# Reading an antibody interface on a streptococcal YCII-related protein

The starting design is an antibody Fv whose heavy-chain loops sit on a target loop and its neighbouring helices and strand. The target is a YCII-related domain-containing protein from Streptococcus. Every structure and binding outcome here is computed rather than measured.

Target: MNDNAKKMAEKPIETNAFLISTQLKNVEISPEILEKEYEVSNRWHEEGLIENLFARVENDALGGGILVMRVKTLEEAEARMSELPLAPYFEKIDYEAIDKIY

Starting design: VH: QVQLVQSGAEVRKPGASVTVSCKTSGYTFDDNGIVWVRQAPGQGLEWMGVIYIHGDEKYFAQKFKGRVTLTRDTSTSTVFMELSSLRSDDTAIYYCARSEFIKGYYSTGSLIAFWGQGTLVTVSS VL: DIVMTQSPLSLPVTPGEAASISCRSSQSVQSFLGYKFLDWYLQKPGQSPQLLIYLASNRATGVPHRFSGSGSGTEFTLKISRVEAEDVGVYYCMQSLKGYTFGQGTKVEIK

Predicted starting complex, target first:
């Protein structure tokens, strides 16, 4: 039996991050607001607040984003997401509590 | 069908302000930006600015910053362009036009497919 | 600002002839992913401008196939394979990568 697999199965699971998925409204978004959005997300990545940012692809266009945010509460995740330049353009934001296994 | 109908011709003295309206129909007002372009007599086209309606985001050509105000009225689907501190070289035809977004990675590249009929603004001393 | 330079500025043509208008930008109008933010407009006498070509080579709705666009980077061309009387007017290129900037215009007229 794989000893590493046994150790992983015994680890307690706790909320250490949030998987956040966004969907954009189908309205025109200026290139300028998108540039500001990526300035914020780049800063978050440099600060270690987020691990990744993925663009959702919808009919070969930007449909929203997917990111992993290193915060322990939904309240903190929501507060950070409200800071984004794209906040008025989100149709939907889904939050899932997660814990990193690898 | 998409239509942009502009207010009528205006005459102003130097130093005054003018407002041109652009009433839209045939689409959801909130979905697209409105671009403003002018053309002095015998001259080419000159971009002034753009308003993206949904977010009320406004961007201006450097030449016009501080003199141009763009506003929207969603209840009437109308955009307003105000040009202040008028000079005689502001005499021109002023156009509004709807920007289109082209779906792509980062780019919602703008193309300007639907234009208003133009509004002559004459600034005479 | 990106400066757009057209040539020629005046283009007299005989009906049925081909016409070619070039547009040069002071810097590339291609995005990171290769989109060419270069459009062509026609302003017929007494009319508002109308879109002919977007993203360098795509014809706008209702534009005849005698109009074609090409180019990349900083150099772009509009071609009219057989000029008709209704094609007279001023042709403008425009970049939309960083704000909007029009070329000076090319006046096409029947000689």
């Amino acid at each position: 039996m794989n000893d590493n697999a046994k150790k992983m199965a015994e680890k307690p699971i706790e909320t250490n991050a949030f998987l956040i998925s966004t969907q954009l409204k189908n309205v025109e978004i200026s290139p300028e607001i998108l540039e500001k959005e990526y300035e914020v997300s780049n800063r978050w990545h440099e600060e270690g607040l987020i691990e990744n940012l993925f663009a959702r692809v919808e009919n070969d266009a930007l449909g929203g984003g997917i990111l992993v945010m290193r915060v322990k509460t939904l309240e903190e995740a929501e507060a950070r997401m409200s800071e984004l330049p794209l906040a008025p353009y989100f149709e939907k934001i889904d939050y899932e509590a997660i814990d990193k296994i690898y | 069908q998409v239509q942009l109908v502009q207010s009528g011709a205006e005459v102003r003295k130097p130093g005054a302000s003018v407002t041109v309206s652009c009433k839209t129909s045939g689409y959801t007002f909130d979905d697209n930006g409105i671009v403003w372009v002018r053309q002095a007599p015998g001259q080419g086209l000159e971009w002034m600015g753009v308003i993206y309606i949904h977010g009320d985001e406004k961007y201006f050509a450097q030449k016009f910053k501080g003199r141009v105000t763009l506003t929207r009225d969603t209840s009437t689907s109308t955009v307003f362009m105000e040009l202040s501190s008028l000079r005689s070289d502001d005499t021109a035809i002023y156009y509004c036009a709807r920007s289109e977004f082209i779906k792509g990675y980062y780019s919602t590249g703008s193309l300007i497919a639907f234009w208003g009929q133009g509004t002559l603004v004459t600034v005479s001393s | 600002d990106i400066v757009m330079t057209q040539s020629p500025l005046s283009l007299p043509v005989t009906p049925g002839e081909a016409a070619s208008i070039s547009c040069r930008s002071s810097q590339s109008v291609q995005s990171f992913l290769g989109y060419k933010f270069l459009d062509w407009y026609l302003q017929k006498p007494g009319q508002s401008p109308q879109l002919l070509i977007y993203l360098a080579s795509n014809r706008a709705t209702g534009v005849p196939h005698r109009f074609s666009g090409s180019g990349s980077g900083t150099e772009f061309t509009l071609k009219i394979s057989r000029v008709e009387a209704e094609d007279v007017g001023v042709y403008y290129c425009m970049q939309s990568l960083k704000g909007y900037t029009f070329g000076q215009g090319t006046k096409v007229e029947i000689k």

H: and L: mark the binder's heavy and light chains, and target residues have no prefix. Numbering runs sequentially along each chain.

Target E28 is the hub, hydrogen-bonding with H:S99 and the backbones of H:D31 and H:G33 while H:Y52 and H:F101 lie against it. Nearby, CDR-H2 reaches from K25 to I33 and across to P88 and Y89. Each candidate is made from, and compared with, the best design so far, called the baseline.

## 1. H:E57P

Q: H:E57 in CDR-H2 rests against I33. What happens with proline here?

A: Predicted affinity is far lower, and no reliable pose emerges. Proline restricts the backbone and removes its amide hydrogen, which may distort the loop.

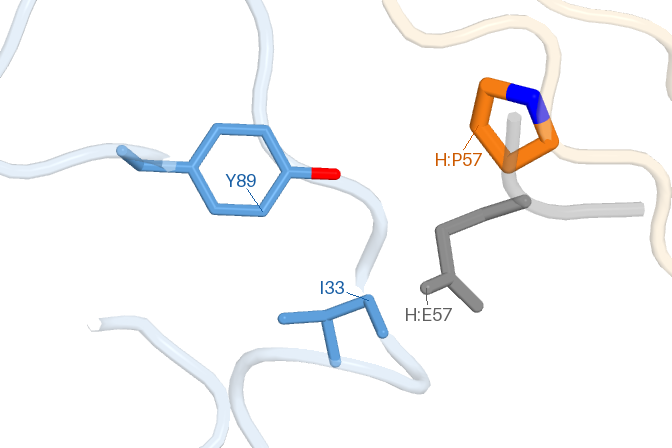
H:E57P near I33 and Y89, with the old side chain gray, the new one orange and target residues blue. Each close-up shows one of several predicted models, with close polar atoms joined by dashes; only those that persist from model to model count as bonds in the text.

## 2. H:Y52M

Q: The ring of H:Y52, also in CDR-H2, covers E28 and S30. How does methionine compare?

A: Computed binding goes down, and the binder's placement becomes uncertain. A flexible chain probably covers this loop less well than a flat ring.

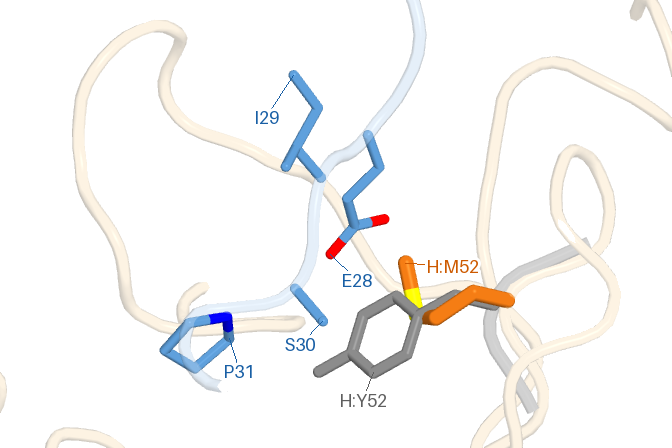
H:Y52M beside E28, I29, S30 and P31.

## 3. H:Y52T

Q: What if threonine, which also has a hydroxyl, replaces that tyrosine over E28 and S30?

A: The mutation is expected to hurt. There is no dependable pose to inspect, but threonine is likely too short to span both residues.

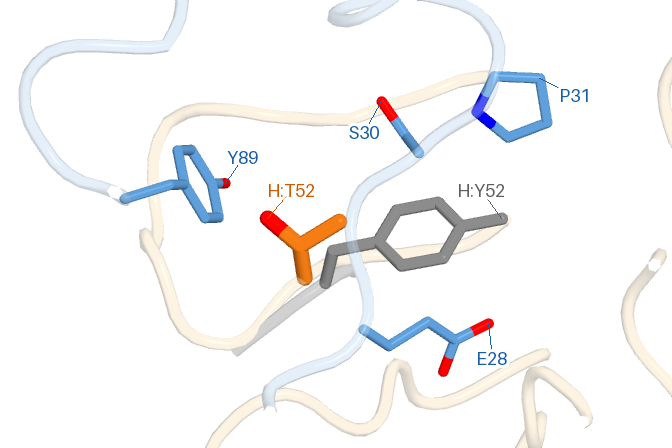
H:Y52T laid onto the baseline pose, near E28, S30 and P31.

## 4. H:Y52W/H:Y59W/H:G104F

Q: H:Y52 covers E28 and S30, while H:Y59 in CDR-H2 hydrogen-bonds to S30 and touches E32. H:G104 in CDR-H3 pairs backbones with L62. What do larger aromatics do here?

A: The candidate ranks about the same, so the baseline stays. In a shifted pose, H:W52 keeps its neighbours and hydrogen-bonds to E28, both tryptophans meet P31, and H:F104 only grazes L62. H:K103 takes over the L62 backbone bond and H:Y105 reaches L53, but H:H54 loses its bond to P88. Gains and losses may cancel.

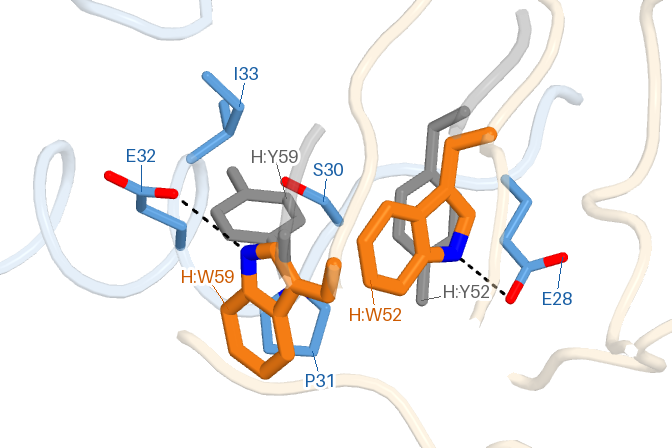
H:Y52W/H:Y59W with E28, S30, P31, E32 and I33.

## 5. H:Y52G

Q: Glycine removes the side chain lying on E28 and S30. What follows?

A: Computed binding drops sharply, leaving no well-defined pose. Lost packing and a looser backbone could both contribute.

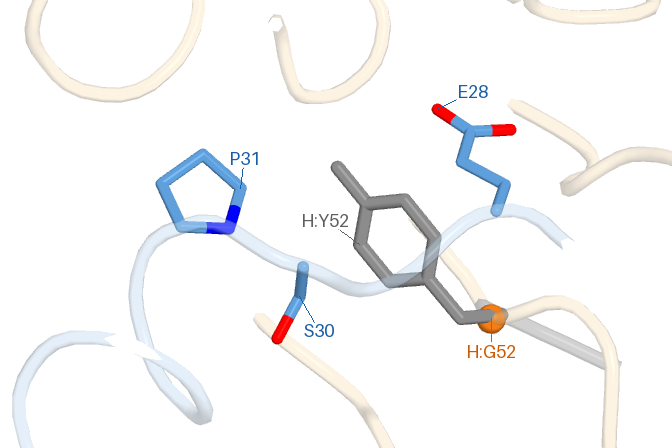
H:Y52G laid onto the baseline pose, beside E28, S30 and P31.

## 6. H:Y52S

Q: How does small, polar serine fare in the ring's place by E28 and S30?

A: It is predicted to destabilize the complex greatly. The contacts cannot be read with confidence, but a hydroxyl alone apparently cannot replace the ring.

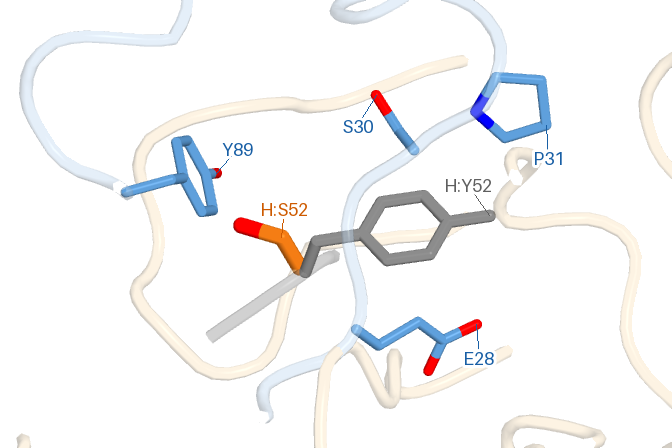
H:Y52S laid onto the baseline pose, with E28, S30, P31 and Y89.

## 7. H:Y106R

Q: H:Y106 in CDR-H3 just brushes L34. What does a long, positive side chain change?

A: Predicted affinity is essentially unchanged, and the mutation is not kept. Arginine hydrogen-bonds to the backbones of K25 and L62, but the cost of ordering and desolvating it may offset those bonds.

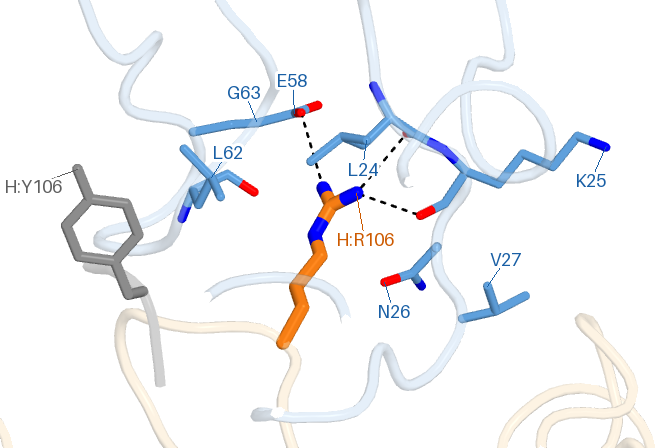
H:Y106R near K25, V27, E58 and L62, with the old binder laid onto the new pose.

## 8. H:H54D/H:G104R/H:T108N

Q: H:H54 in CDR-H2 sits among K25, V27 and Y89 and hydrogen-bonds to the P88 backbone. In CDR-H3, H:G104 pairs with L62 and H:T108 skims P31. How do these polar replacements fare?

A: The candidate ranks worse and has no trustworthy pose. Aspartate may be costly to bury beside V27 and Y89, though no single mutation can be blamed.

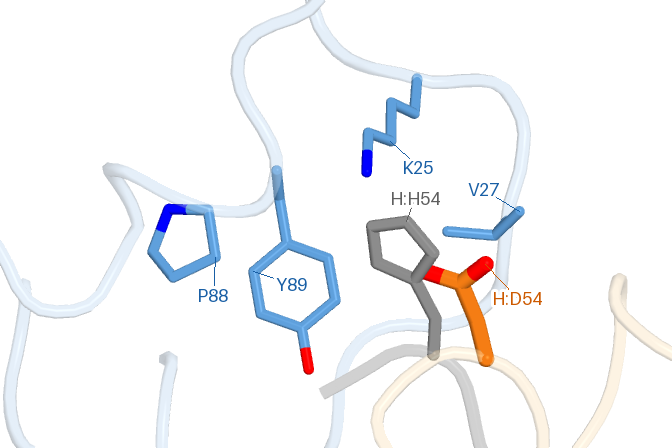
H:H54D among K25, V27, P88 and Y89.

## 9. H:E57M

Q: H:E57 leans on hydrophobic I33. Does exchanging it for uncharged methionine matter?

A: Computed binding holds roughly level, and the baseline stands. Methionine keeps the I33 contact, suggesting that the charge is dispensable. Elsewhere, H:G104 bonds with the D60 backbone and H:Y106 engages Y38 and A55, while H:H54 loses its P88 bond.

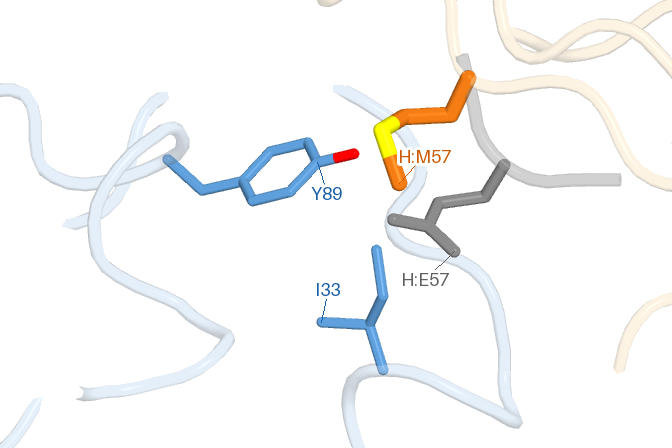
H:E57M next to I33 and Y89.

## 10. H:H54F

Q: H:H54 touches K25, V27 and Y89 and bonds to P88. What happens when its ring becomes nonpolar?

A: Predicted affinity is higher, and H:H54F enters the baseline. Phenylalanine gives up the hydrogen bond but nestles against K25, V27, P88 and Y89. This patch seems to value hydrophobic contact over that bond.

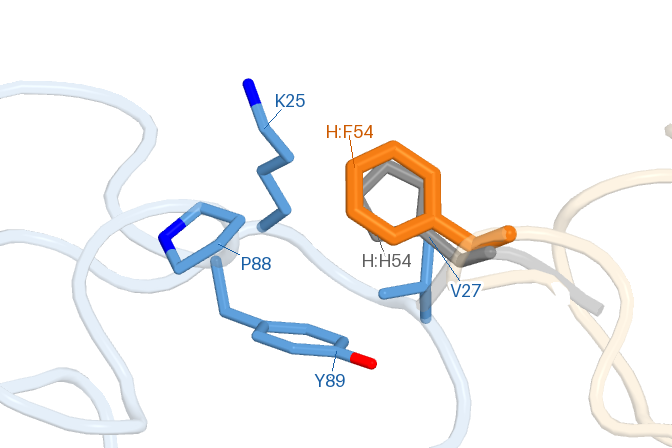
H:H54F with K25, V27, P88 and Y89.

## 11. H:D31G

Q: H:D31 in CDR-H1 shares a backbone hydrogen bond with E28. What if its side chain goes?

A: The effect is expected to be about neutral, and glycine is not adopted. The bond survives, presumably because it needs no side chain, although H:Y106 loses a contact with Y38.

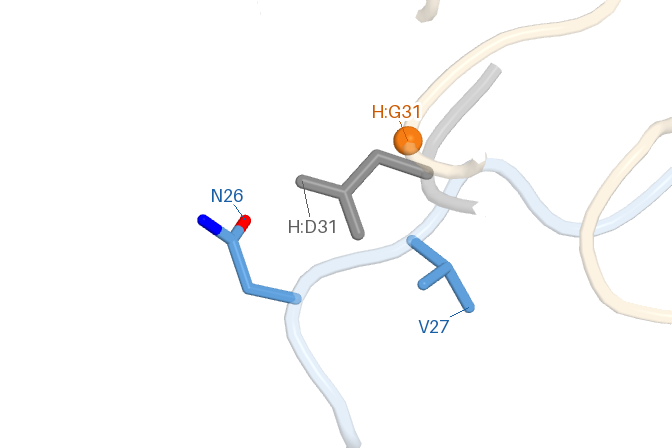
H:D31G near N26 and V27.

## 12. H:Y52L/H:G55R/H:E100D

Q: H:Y52 covers E28 and S30, whereas H:G55 in CDR-H2 hardly reaches Y89 and H:E100 in CDR-H3 only grazes E28. What comes of changing all three?

A: Together they are predicted to destabilize the complex. Leucine still touches E28 and S30, and arginine meets P88 and Y89, but aspartate makes no lasting contact and H:E57 leaves I33. Losing the ring is a plausible cause, though it is not isolated here.

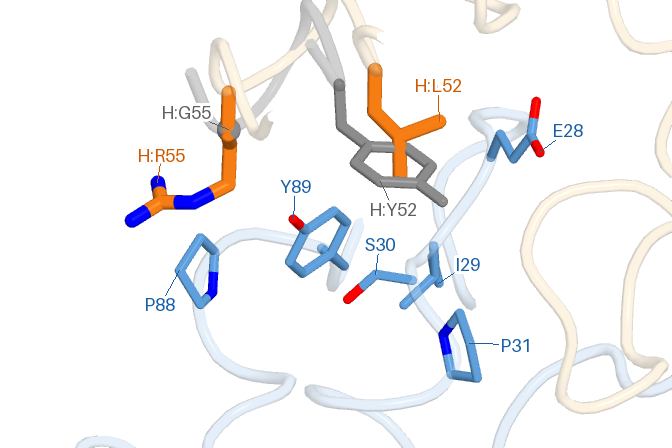
H:Y52L/H:G55R with E28, S30, P88 and Y89.

## 13. H:G33D/H:E57V/H:E100G

Q: In CDR-H1, the H:G33 backbone bonds to E28, which H:E100 brushes. H:E57 touches I33 and now also hydrogen-bonds to S30. Where does this combination land?

A: It ranks far worse, with no settled pose. Aspartate at H:33 may repel E28, but the other mutations could also contribute.

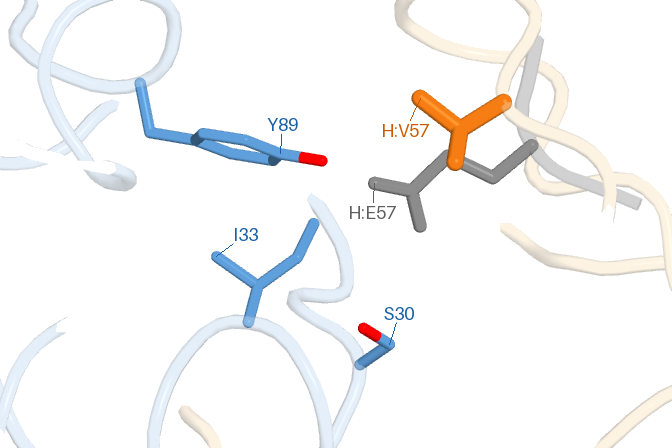
H:E57V beside S30, I33 and Y89.

## 14. H:F101P

Q: H:F101 in CDR-H3 currently lies along N26, V27 and E28. What does proline do there?

A: Predicted affinity barely moves, and phenylalanine stays. Proline touches only E28, while H:Y106 trades packing against Y38 for a hydrogen bond from its own backbone. This aromatic ring appears less important than that of H:Y52.

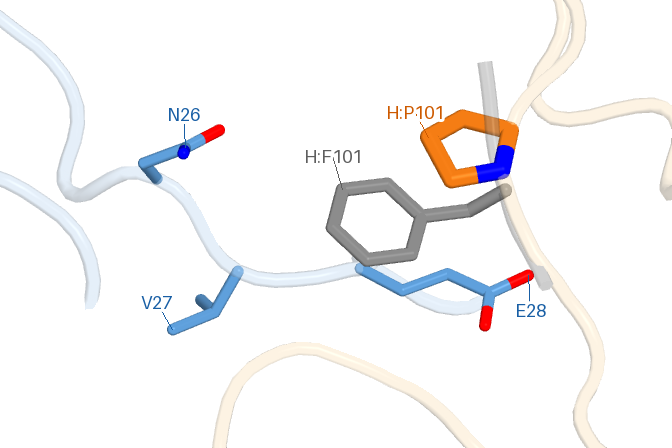
H:F101P alongside N26, V27 and E28.

## 15. H:Y52N

Q: Asparagine offers an amide where tyrosine meets polar E28 and S30. How does it do?

A: Computed binding falls steeply, and the pose is unresolved. Even beside polar residues, this position seems to need broad surface contact.

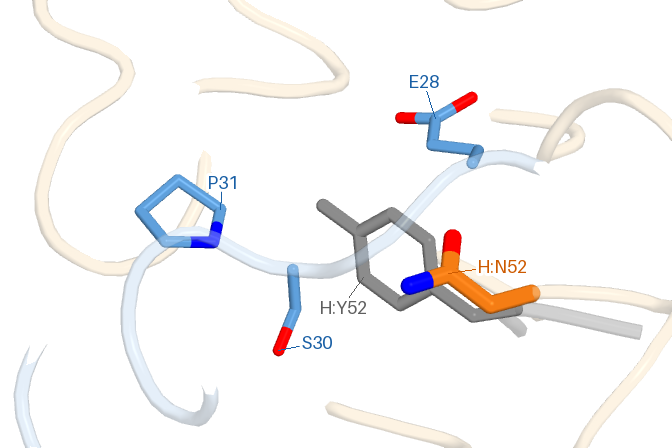
H:Y52N near E28, S30 and P31.

## 16. H:D31Q

Q: H:D31 holds E28 backbone to backbone. What does longer, neutral glutamine change?

A: It is predicted to stabilize the complex and joins H:H54F in the baseline. The backbone bond remains, and glutamine adds contact with N26. Since glycine also removes the charge without a gain, the added reach is the likelier explanation.

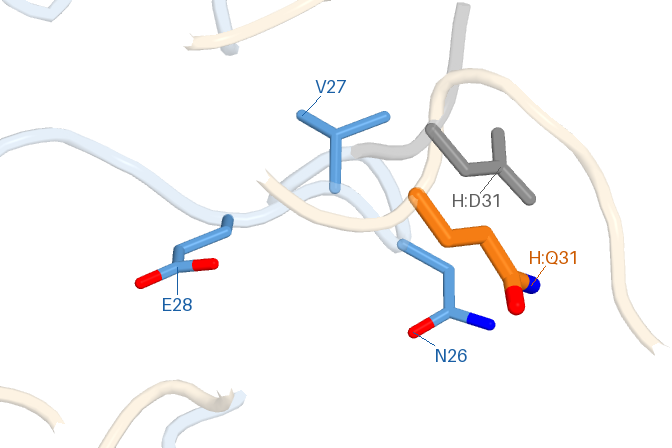
H:D31Q with N26, V27 and E28.

## 17. H:G33A/H:Y59H/H:G104Y

Q: In this baseline, the H:G33 backbone bonds to E28, H:Y59 rests on S30 and E32, and H:G104 scarcely meets L62. What is the joint effect of replacing them?

A: Computed binding goes up, and all three are kept. Alanine preserves the E28 bond, histidine retains E32, and tyrosine lies against D60. H:Y52 gains I29, although H:Y106 leaves L62 and H:E57 comes near the like-charged E32. Added packing may outweigh those costs, but the credit cannot be divided.

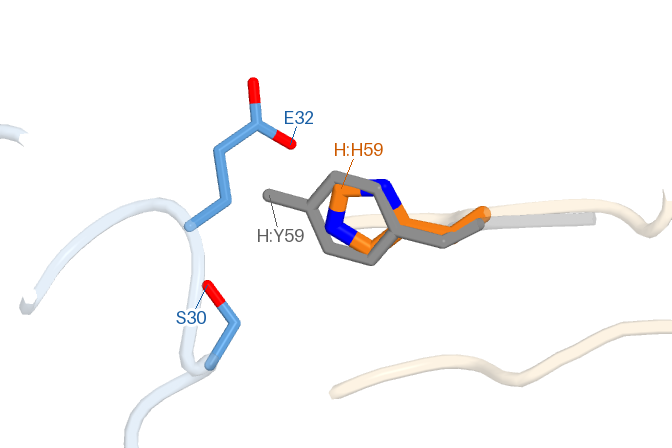
H:Y59H beside S30 and E32.

## What the target asks of a binder

The best design is candidate 17, carrying H:D31Q/H:G33A/H:H54F/H:Y59H/H:G104Y. It ranks far better than the start, and its interface is predicted with moderate confidence.

Final design: VH: QVQLVQSGAEVRKPGASVTVSCKTSGYTFDQNAIVWVRQAPGQGLEWMGVIYIFGDEKHFAQKFKGRVTLTRDTSTSTVFMELSSLRSDDTAIYYCARSEFIKYYYSTGSLIAFWGQGTLVTVSS VL: DIVMTQSPLSLPVTPGEAASISCRSSQSVQSFLGYKFLDWYLQKPGQSPQLLIYLASNRATGVPHRFSGSGSGTEFTLKISRVEAEDVGVYYCMQSLKGYTFGQGTKVEIK

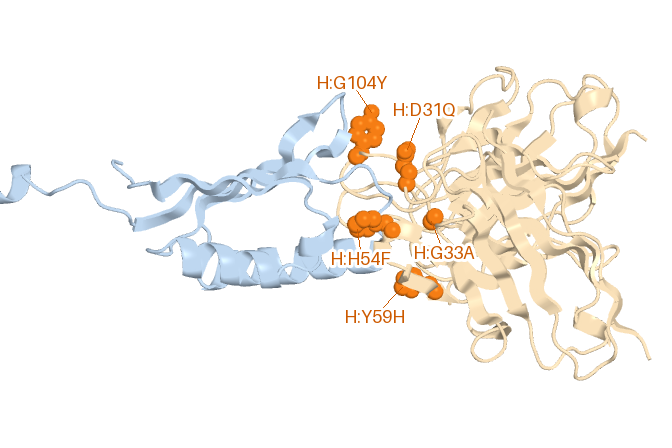
The final complex, with the target pale blue, the binder pale orange and side chains that differ from the start as orange spheres.

The predictions favor holding E28 through H:S99 and the backbones at H:31 and H:33, with an aromatic ring at H:52 covering E28 to S30. They prefer a hydrophobic ring at H:54 against K25, V27 and Y89, and a side chain at H:31 that reaches N26, as glutamine does.

Around this core, H:H59 meets E32, CDR-H3 contacts P31, A55 and D60 to L62, and L:F32 touches Y38. Alanine at H:33, histidine at H:59 and tyrosine at H:104 are supported only as a set. Methionine at H:57, proline at H:101 and arginine at H:106 are tolerated without predicted gain.

The predictions argue against nonaromatic residues at H:52, especially glycine, serine and asparagine, and against proline at H:57. Aspartate at H:33 or H:54 also looks risky, though that evidence comes only from combined mutations.